# Mutating a minibinder against guanylate kinase

## The starting design

The target is a gammaproteobacterial guanylate kinase, and the binder is a helical miniprotein of 64 residues.

Target sequence: MSVMGQQASGGRGRLIILSAPSGTGKTTIARAVAAGHPKVEVSVSHTTRRPRPEEKHGQDYFFVDRQSFLDMIANDQFLEHAEVFDHCYGTSHRAVERQLADGISVLLVIDWRGARLVRGRFEDVLSIFFVPPSYAVLERRLAERGQDSDIVMKRRLQEALEEVRHHHEYDHVIVNDHFETAVEECEKLIVSAVAPTSGRYFDSASFIATMKNGTLRDSTDDD

Starting binder sequence: MDKLAEFFKKNPRAKRLFLFFYKQYFPGGFKNLEEAFEAMRKEVPKMDDYFARDYLERLFKKLE

Predicted structure:
């Protein structure tokens, strides 16, 4: 039996922003949430960065060259776009609107700059910021991602500090200590509309002090 | 291992997260859960994804 022209699953989907310092695992959390909920999908961003060997066009990113990216900007095809380090990232406006109209909630895995642009265009946005439990954990997780030089690591750590300072711009903060717990808390916010528990526990002053102490101890904390 | 099937039956969330990571490393699927679990055990030391490795190591320790 066919319901002609109606596959309505309810109203319009919701736009959800997920942000975190590099190395916090926001993309992995987003994908784990989406994998468990067919009405939740991760937006696939456009990027000018070259694909890594394991990455696939149309799944991890839409990989485009810089001129193509600039053409998309000129044609107003992005909901938000930004340059991070030396690469551009953007979210297709049309793809997101179609998903929302179909009753699918869309996870935007973007930084605080992109988050501001999206909140300037949408009134019904849920925003979630993920943090690692400490600076030491953040540093360890960044080191395990690759064979970065000392200069690259210092740049990543400085960018992470800057990103953490923007946590107060978000509706909720989740501490990613154990991956499965962070996924569960994120799912509660998105699917069950349960008030967050980890956001009330996040002590930003203590976290930032830990980052400063870690930096100072490496250079100044001799006896 | 009979303990694996019983554990995932009692812990469907753990099974869901295991299969989420399994698909990333073995997109062709699996014949049975015990073979999938052993294939992932062999893959864990080679993983550069911290979250996959950390979760799976803790899962395997629970089932030792």
């Amino acid at each position: 039996m066919s319901v002609m022209g109606q596959q309505a699953s309810g109203g319009r989907g919701r736009l959800i922003i997920l942000s975190a310092p590099s190395g916090t695992g926001k993309t992995t959390i987003a994908r784990a949430v989406a994998a468990g909920h067919p009405k939740v999908e991760v937006s696939v961003s456009h990027t000018t960065r070259r694909p890594r060997p394991e990455e696939k066009h149309g799944q991890d990113y839409f990989f485009v060259d810089r001129q193509s990216f600039l053409d998309m900007i000129a044609n107003d095809q992005f909901l938000e776009h930004a340059e991070v380090f030396d690469h551009c990232y953007g979210t297709s406006h049309r793809a997101v609107e179609r998903q929302l109209a179909d009753g699918i909630s869309v996870l935007l895995v973007i930084d605080w700059r992109g988050a501001r642009l999206v909140r300037g265009r949408f009134e019904d946005v849920l925003s979630i910021f993920f943090v690692p439990p400490s600076y030491a954990v953040l540093e360890r997780r960044l080191a395990e991602r690759g064979q970065d030089s000392d200069i690259v690591m210092k740049r990543r750590l400085q960018e992470a500090l800057e990103e953490v300072r923007h946590h107060h711009e978000y509706d909720h903060v989740i501490v990613n200590d154990h991956f499965e717990t962070a996924v569960e808390e994120c799912e509660k916010l998105i699917v069950s509309a349960v008030a967050p528990t980890s956001g009330r526990y996040f002590d930003s002053a203590s976290f930032i002090a830990t980052m400063k102490n870690g930096t100072l101890r490496d250079s100044t904390d001799d006896d | 291992m009979d303990k694996l099937a019983e554990f995932f039956k009692k812990n469907p969330r753990a099974k869901r997260l295991f299969l989420f990571f399994y698909k990333q490393y073995f997109p062709g699927g699996f014949k049975n859960l015990e073979e999938a679990f052993e294939a992932m055990r062999k893959e864990v030391p080679k993983m550069d994804d911290y979250f996959a490795r950390d979760y799976l190591e803790r899962l395997f320790k629970k089932l030792e």

All structures and outcomes here are computed, with each predicted complex judged at its interface, and nothing is measured.

The binder rests on the target through helices 2 and 4. On helix 2, Phe20 lies against target Arg31, Ala32 and Ala35, Phe21 against target Thr28 and Phe179, and Leu17 against target Glu180. Binder Arg13 and Arg16 form salt bridges with target Glu187.

On helix 4, Phe51 meets the target's Gly23–Gly25 loop, Arg141 and Phe179. Binder Tyr50 and Arg53 face the target's Arg141–Glu144 stretch, while binder Tyr55 and Arg58 reach target Glu180.

Each round mutates the reference, meaning the best design so far.

## Round 1: Y50F/Y55I

Predicted affinity following Y50F/Y55I decreases sharply from the reference. Binder Tyr50 had rested against target Arg141 and Glu144, and binder Tyr55 against target Glu180. The variant has no reliable placement, so its contacts cannot be read. Both positions lose a hydroxyl and position 55 also loses its ring, but this pair cannot tell us which loss matters.

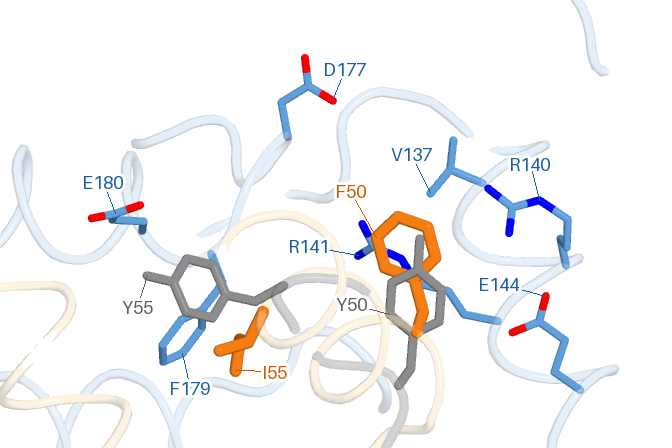
Y50F/Y55I near target Arg141, Glu144 and Glu180, with old side chains gray, new ones orange and target residues blue. Dashes in these pictures mark polar contacts in a single prediction; the description keeps to bonds found in a majority of the models.

## Round 2: F20T

My read on the F20T prediction is a large loss in affinity. Binder Phe20 had covered Arg31, Ala32 and Ala35 on a target helix, and with threonine the complex is no longer modelled with confidence. Small alanines leave room for a broad ring, and a short, polar side chain probably cannot fill that space.

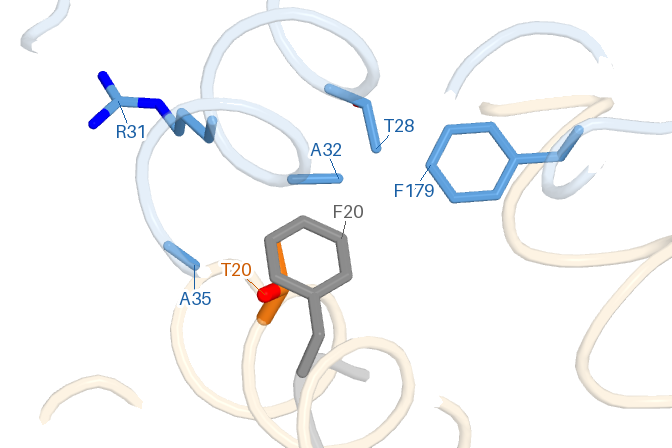
F20T beside target Arg31, Ala32 and Ala35.

## Round 3: R16Q/R53H

Computationally, the binder carrying R16Q/R53H binds comparably to the reference. On helix 2, Gln16 gives up the salt bridge to target Glu187 and only grazes that residue and target Ala32 and Gly36. On helix 4, His53 loses the bridge to target Glu144 and finds no lasting partner. These charge pairs seem dispensable, perhaps because water competes for them. The starting design remains the reference.

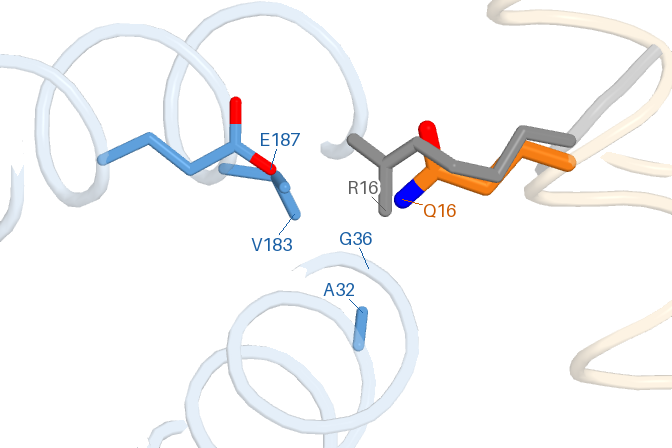
R16Q with target Ala32, Gly36, Val183 and Glu187.

## Round 4: A14S

After A14S, the binder is predicted to bind much as before. Ala14, on helix 2, had no stable contact, whereas Ser14 makes a hydrogen bond involving backbone with target Glu180. Meanwhile, binder Arg58 trades its salt bridge with Glu180 for a hydrogen bond to target His178, and binder Leu17 reaches target Val183. The gains and losses may cancel, and the mutation is not kept.

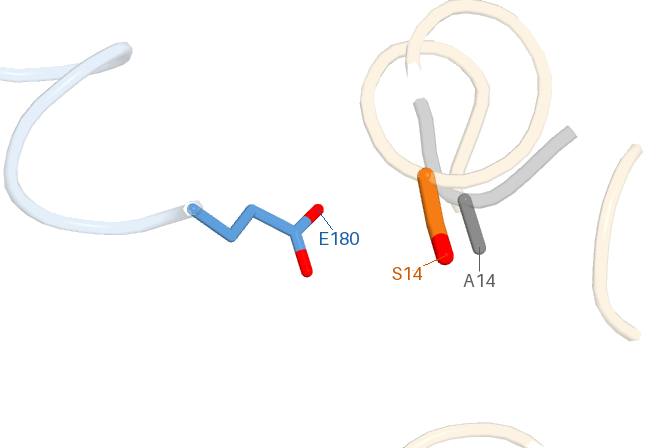
A14S next to target Glu180.

## Round 5: F21I/Y50R/Y55A/R58M

Under F21I/Y50R/Y55A/R58M, the modelled interface becomes much weaker. No dependable pose emerges. The mutations remove binder rings that had met target Thr28 and Phe179 (Phe21), Arg141 and Glu144 (Tyr50), and Glu180 (Tyr55), along with binder Arg58's bridge to Glu180. Losing so much aromatic surface is a plausible cause, but no single mutation can be blamed.

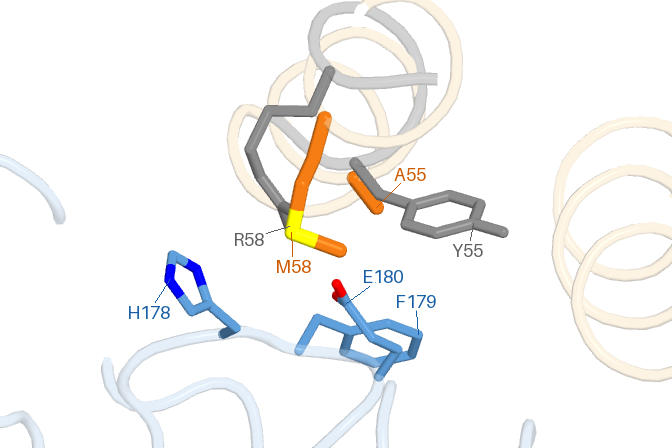
R58M and Y55A near target His178, Phe179 and Glu180, with the variant laid onto the earlier design's pose.

## Round 6: A14S/D49N

The predicted affinity conferred by A14S/D49N exceeds that of the reference. Binder Ser14 again bonds to target Glu180, and binder Arg58 again switches to target His178. Asn49, in a binder loop, only brushes target Thr28, just as Asp49 did.

Since A14S alone made no clear difference, the gain points to D49N, either by itself or together with the serine. The contacts do not explain it, though shedding a negative charge near the interface may help. This variant becomes the reference.

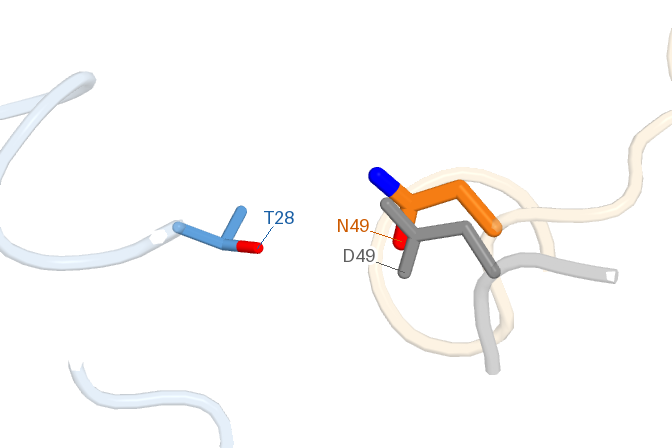
D49N beside target Thr28.

## Round 7: R16Y/F20M/F21I/Y55R

Following R16Y/F20M/F21I/Y55R, computed affinity falls far below the reference. The binder cannot be placed reliably. Helix 2 loses the rings that lay over target Thr28, Ala32, Ala35 and Phe179, plus its Arg16 bridge to target Glu187, while helix 4 loses the ring beside target Glu180. The damage fits a need for aromatics, although the individual effects stay unresolved.

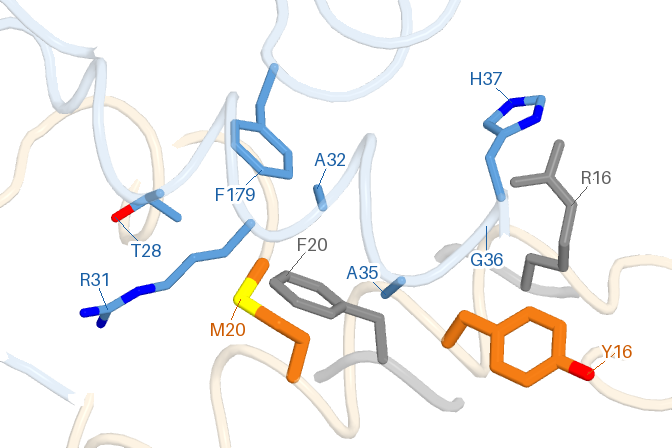
F20M and R16Y along target Arg31, Ala32, Ala35 and Gly36.

## Round 8: Y50F

For Y50F, I read the prediction as probably no real difference in affinity. Binder Tyr50 leans on target Arg141 in the reference, and Phe50 keeps that contact while also touching target Glu144. The hydroxyl appears unnecessary. That casts suspicion on Y55I in round 1, although the background has since changed. Tyr50 stays for the next round.

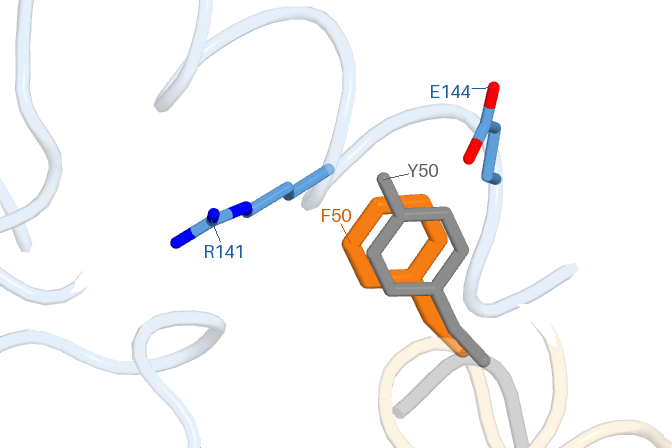
Y50F against target Arg141 and Glu144.

## Round 9: F20P/F51M

In the calculation, the binder carrying F20P/F51M compares very unfavorably with the reference. Its position on the target is uncertain. Proline removes the ring over target Ala32 and Ala35 and probably distorts binder helix 2. Methionine puts a flexible chain where binder Phe51 sat among target Thr24, Gly25, Arg141 and Phe179. The change at position 20 could be enough by itself, so the cost of F51M is unknown.

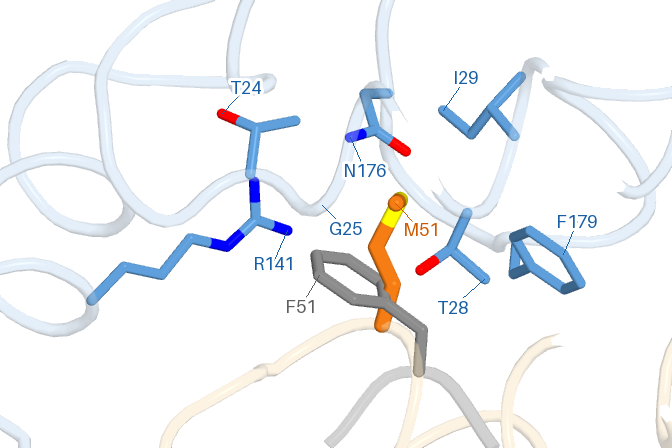
F51M among target Thr24, Gly25, Arg141 and Phe179.

## Round 10: R13K

With R13K, the modelled binder likely holds on as tightly as before. In the reference, binder Arg13 bridges to target Glu184 and Glu187, but Lys13 keeps only Glu184. Binder Arg58 also swings from target His178 back to Glu180. The link from position 13 to Glu187 seems to add little, and the reference is unchanged.

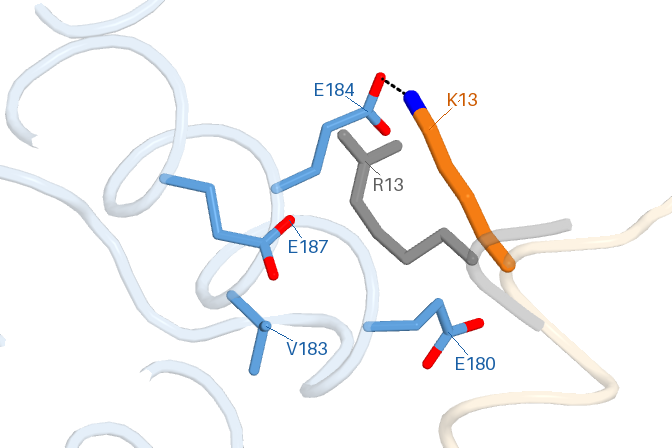
R13K facing target Glu184 and Glu187.

## Round 11: R13L

Under R13L, the interface is expected to become stronger. Binder Leu13 forms no salt bridges and instead nestles against target Glu180 and Glu184. Glutamate has a nonpolar stem beneath its charged tip, and leucine may cover those stems without the cost of stripping water from a charge of its own. Leucine also suits a helix. R13L is carried forward.

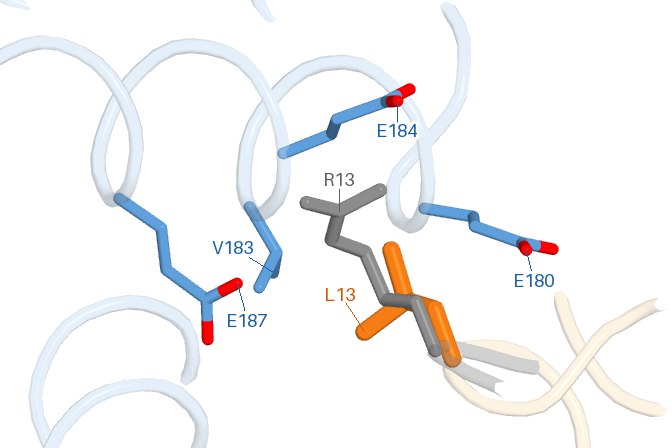
R13L with target Glu180, Val183, Glu184 and Glu187.

## Round 12: Y55F/R58E

The computed affinity with Y55F/R58E roughly equals that of the reference. Binder Tyr55 only skims target Phe179 and Glu180 at this stage, while Phe55 settles against Glu180. Binder Glu58 hydrogen-bonds to target His178, as Arg58 did. Tolerance of a charge reversal suggests that position 58 is permissive, though the mutations could offset each other. The pair is not adopted.

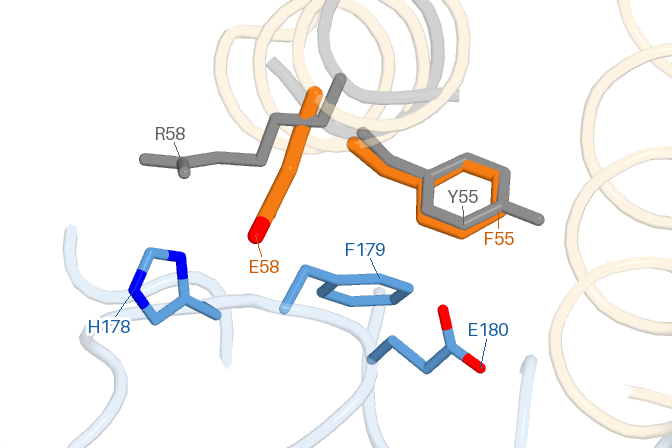
Y55F/R58E beside target His178, Phe179 and Glu180.

## Round 13: L17V/F20M

Predicted affinity drops steeply from the reference following L17V/F20M. Binder Leu17 had spanned target Phe179, Glu180 and Val183, but the shorter Val17 reaches only Phe179. Binder Met20 retains target Arg31 and Ala32 and loses Ala35.

Nearby, binder Phe21 parts from target Phe179, binder Phe51 from target Thr24, and binder Ser14 from target Glu180. New contacts elsewhere apparently do not compensate. Together, the mutations seem to unsettle the nonpolar center of the interface.

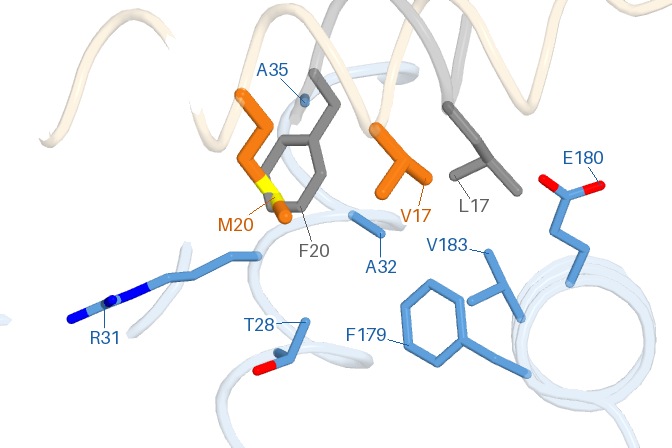
F20M and L17V near target Ala32, Ala35, Phe179 and Val183.

## Round 14: F20E

I read the model of F20E as a probable large loss in affinity. Binder Glu20 makes only glancing contact with target Arg31 and Ala35, loses Ala32, and forms no salt bridge with the arginine. Binder Ser14 also loses its bond to target Glu180. As with threonine, the likely problem is a polar group where the target's helix offers a nonpolar surface.

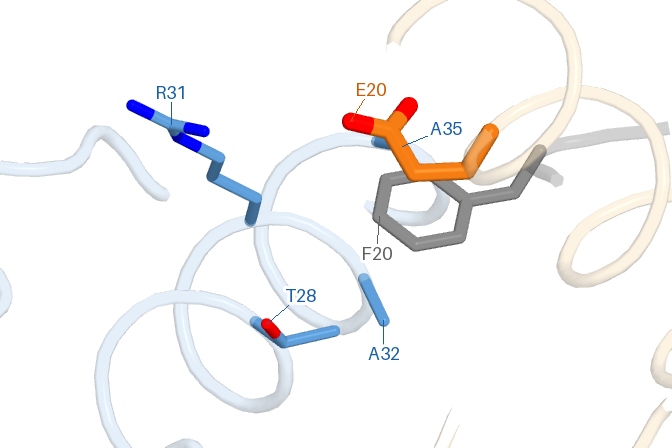
F20E beside target Thr28, Arg31, Ala32 and Ala35.

## Round 15: K46G/Y50V/D54E/Y55F

Computationally, the binder carrying K46G/Y50V/D54E/Y55F binds more favorably than the reference. Binder Asp54 had no stable partner, but the longer Glu54 forms salt bridges with target Arg140 and Arg141, despite sitting near the like charge of target Glu144. Binder Val50 keeps contact with Arg141 and lets go of Glu144, and binder Phe55 rests against target Glu180. Position 46, on helix 3, has no lasting target contact either way.

Binder Arg58 regains its bridge to Glu180, while binder Leu13 and Ser14 lose touch with that residue and binder Leu17 leaves target Val183. The Glu54 bridges are an appealing explanation for the gain, but no variant isolates them. All four mutations are kept.

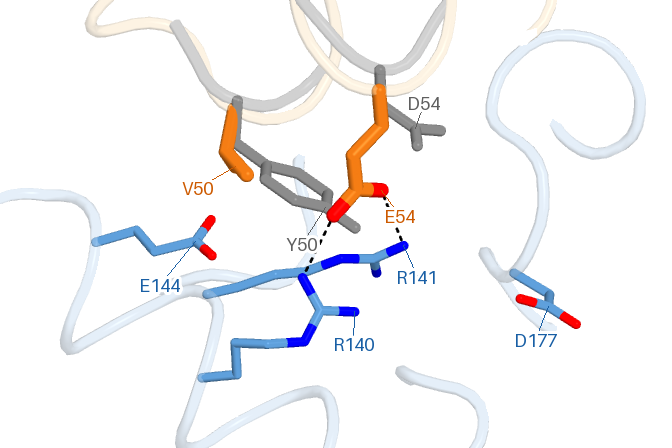
Y50V and D54E near target Arg140, Arg141 and Glu144.

## The final design

The best design overall is the round 15 variant, which carries R13L/A14S/K46G/D49N/Y50V/D54E/Y55F. It is predicted to bind far better than the start, and its interface is modelled with confidence.

Final binder sequence: MDKLAEFFKKNPLSKRLFLFFYKQYFPGGFKNLEEAFEAMRKEVPGMDNVFAREFLERLFKKLE

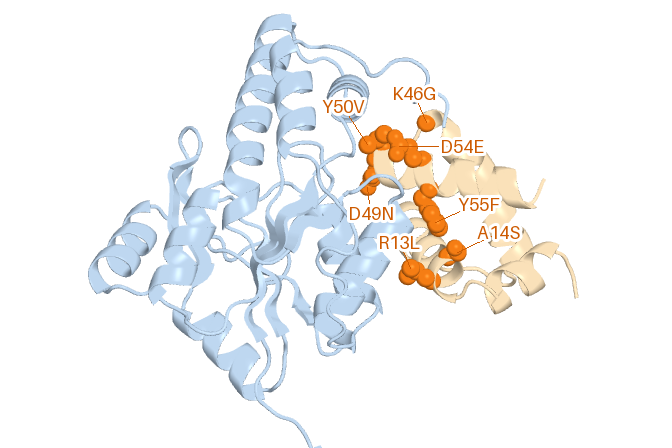
The whole final complex, with the target pale blue, the binder pale orange and side chains that differ from the start as orange spheres.

## What this target wants

The predictions favor a large nonpolar center over target Thr28, Ala32, Ala35 and Phe179, supplied by binder Leu17, Phe20, Phe21 and Phe51. The evidence is strongest for Phe20, where lone changes to threonine or glutamate are very costly. The other positions are changed only in combinations, all of which fare badly.

Around that center, the predictions favor leucine at binder position 13, against target Glu184, and an aromatic ring at 55, against target Glu180. Neutral asparagine is preferred to aspartate at 49, at least alongside Ser14. Position 50 accepts tyrosine, phenylalanine or, in the final combination, valine. That combination also includes a glutamate at 54 that reaches target Arg140 and Arg141.

The salt bridges from binder positions 16, 53 and 58 appear negotiable. The changes to avoid, by these predictions, are polar residues at position 20, proline within helix 2, and trimming several large nonpolar side chains at once.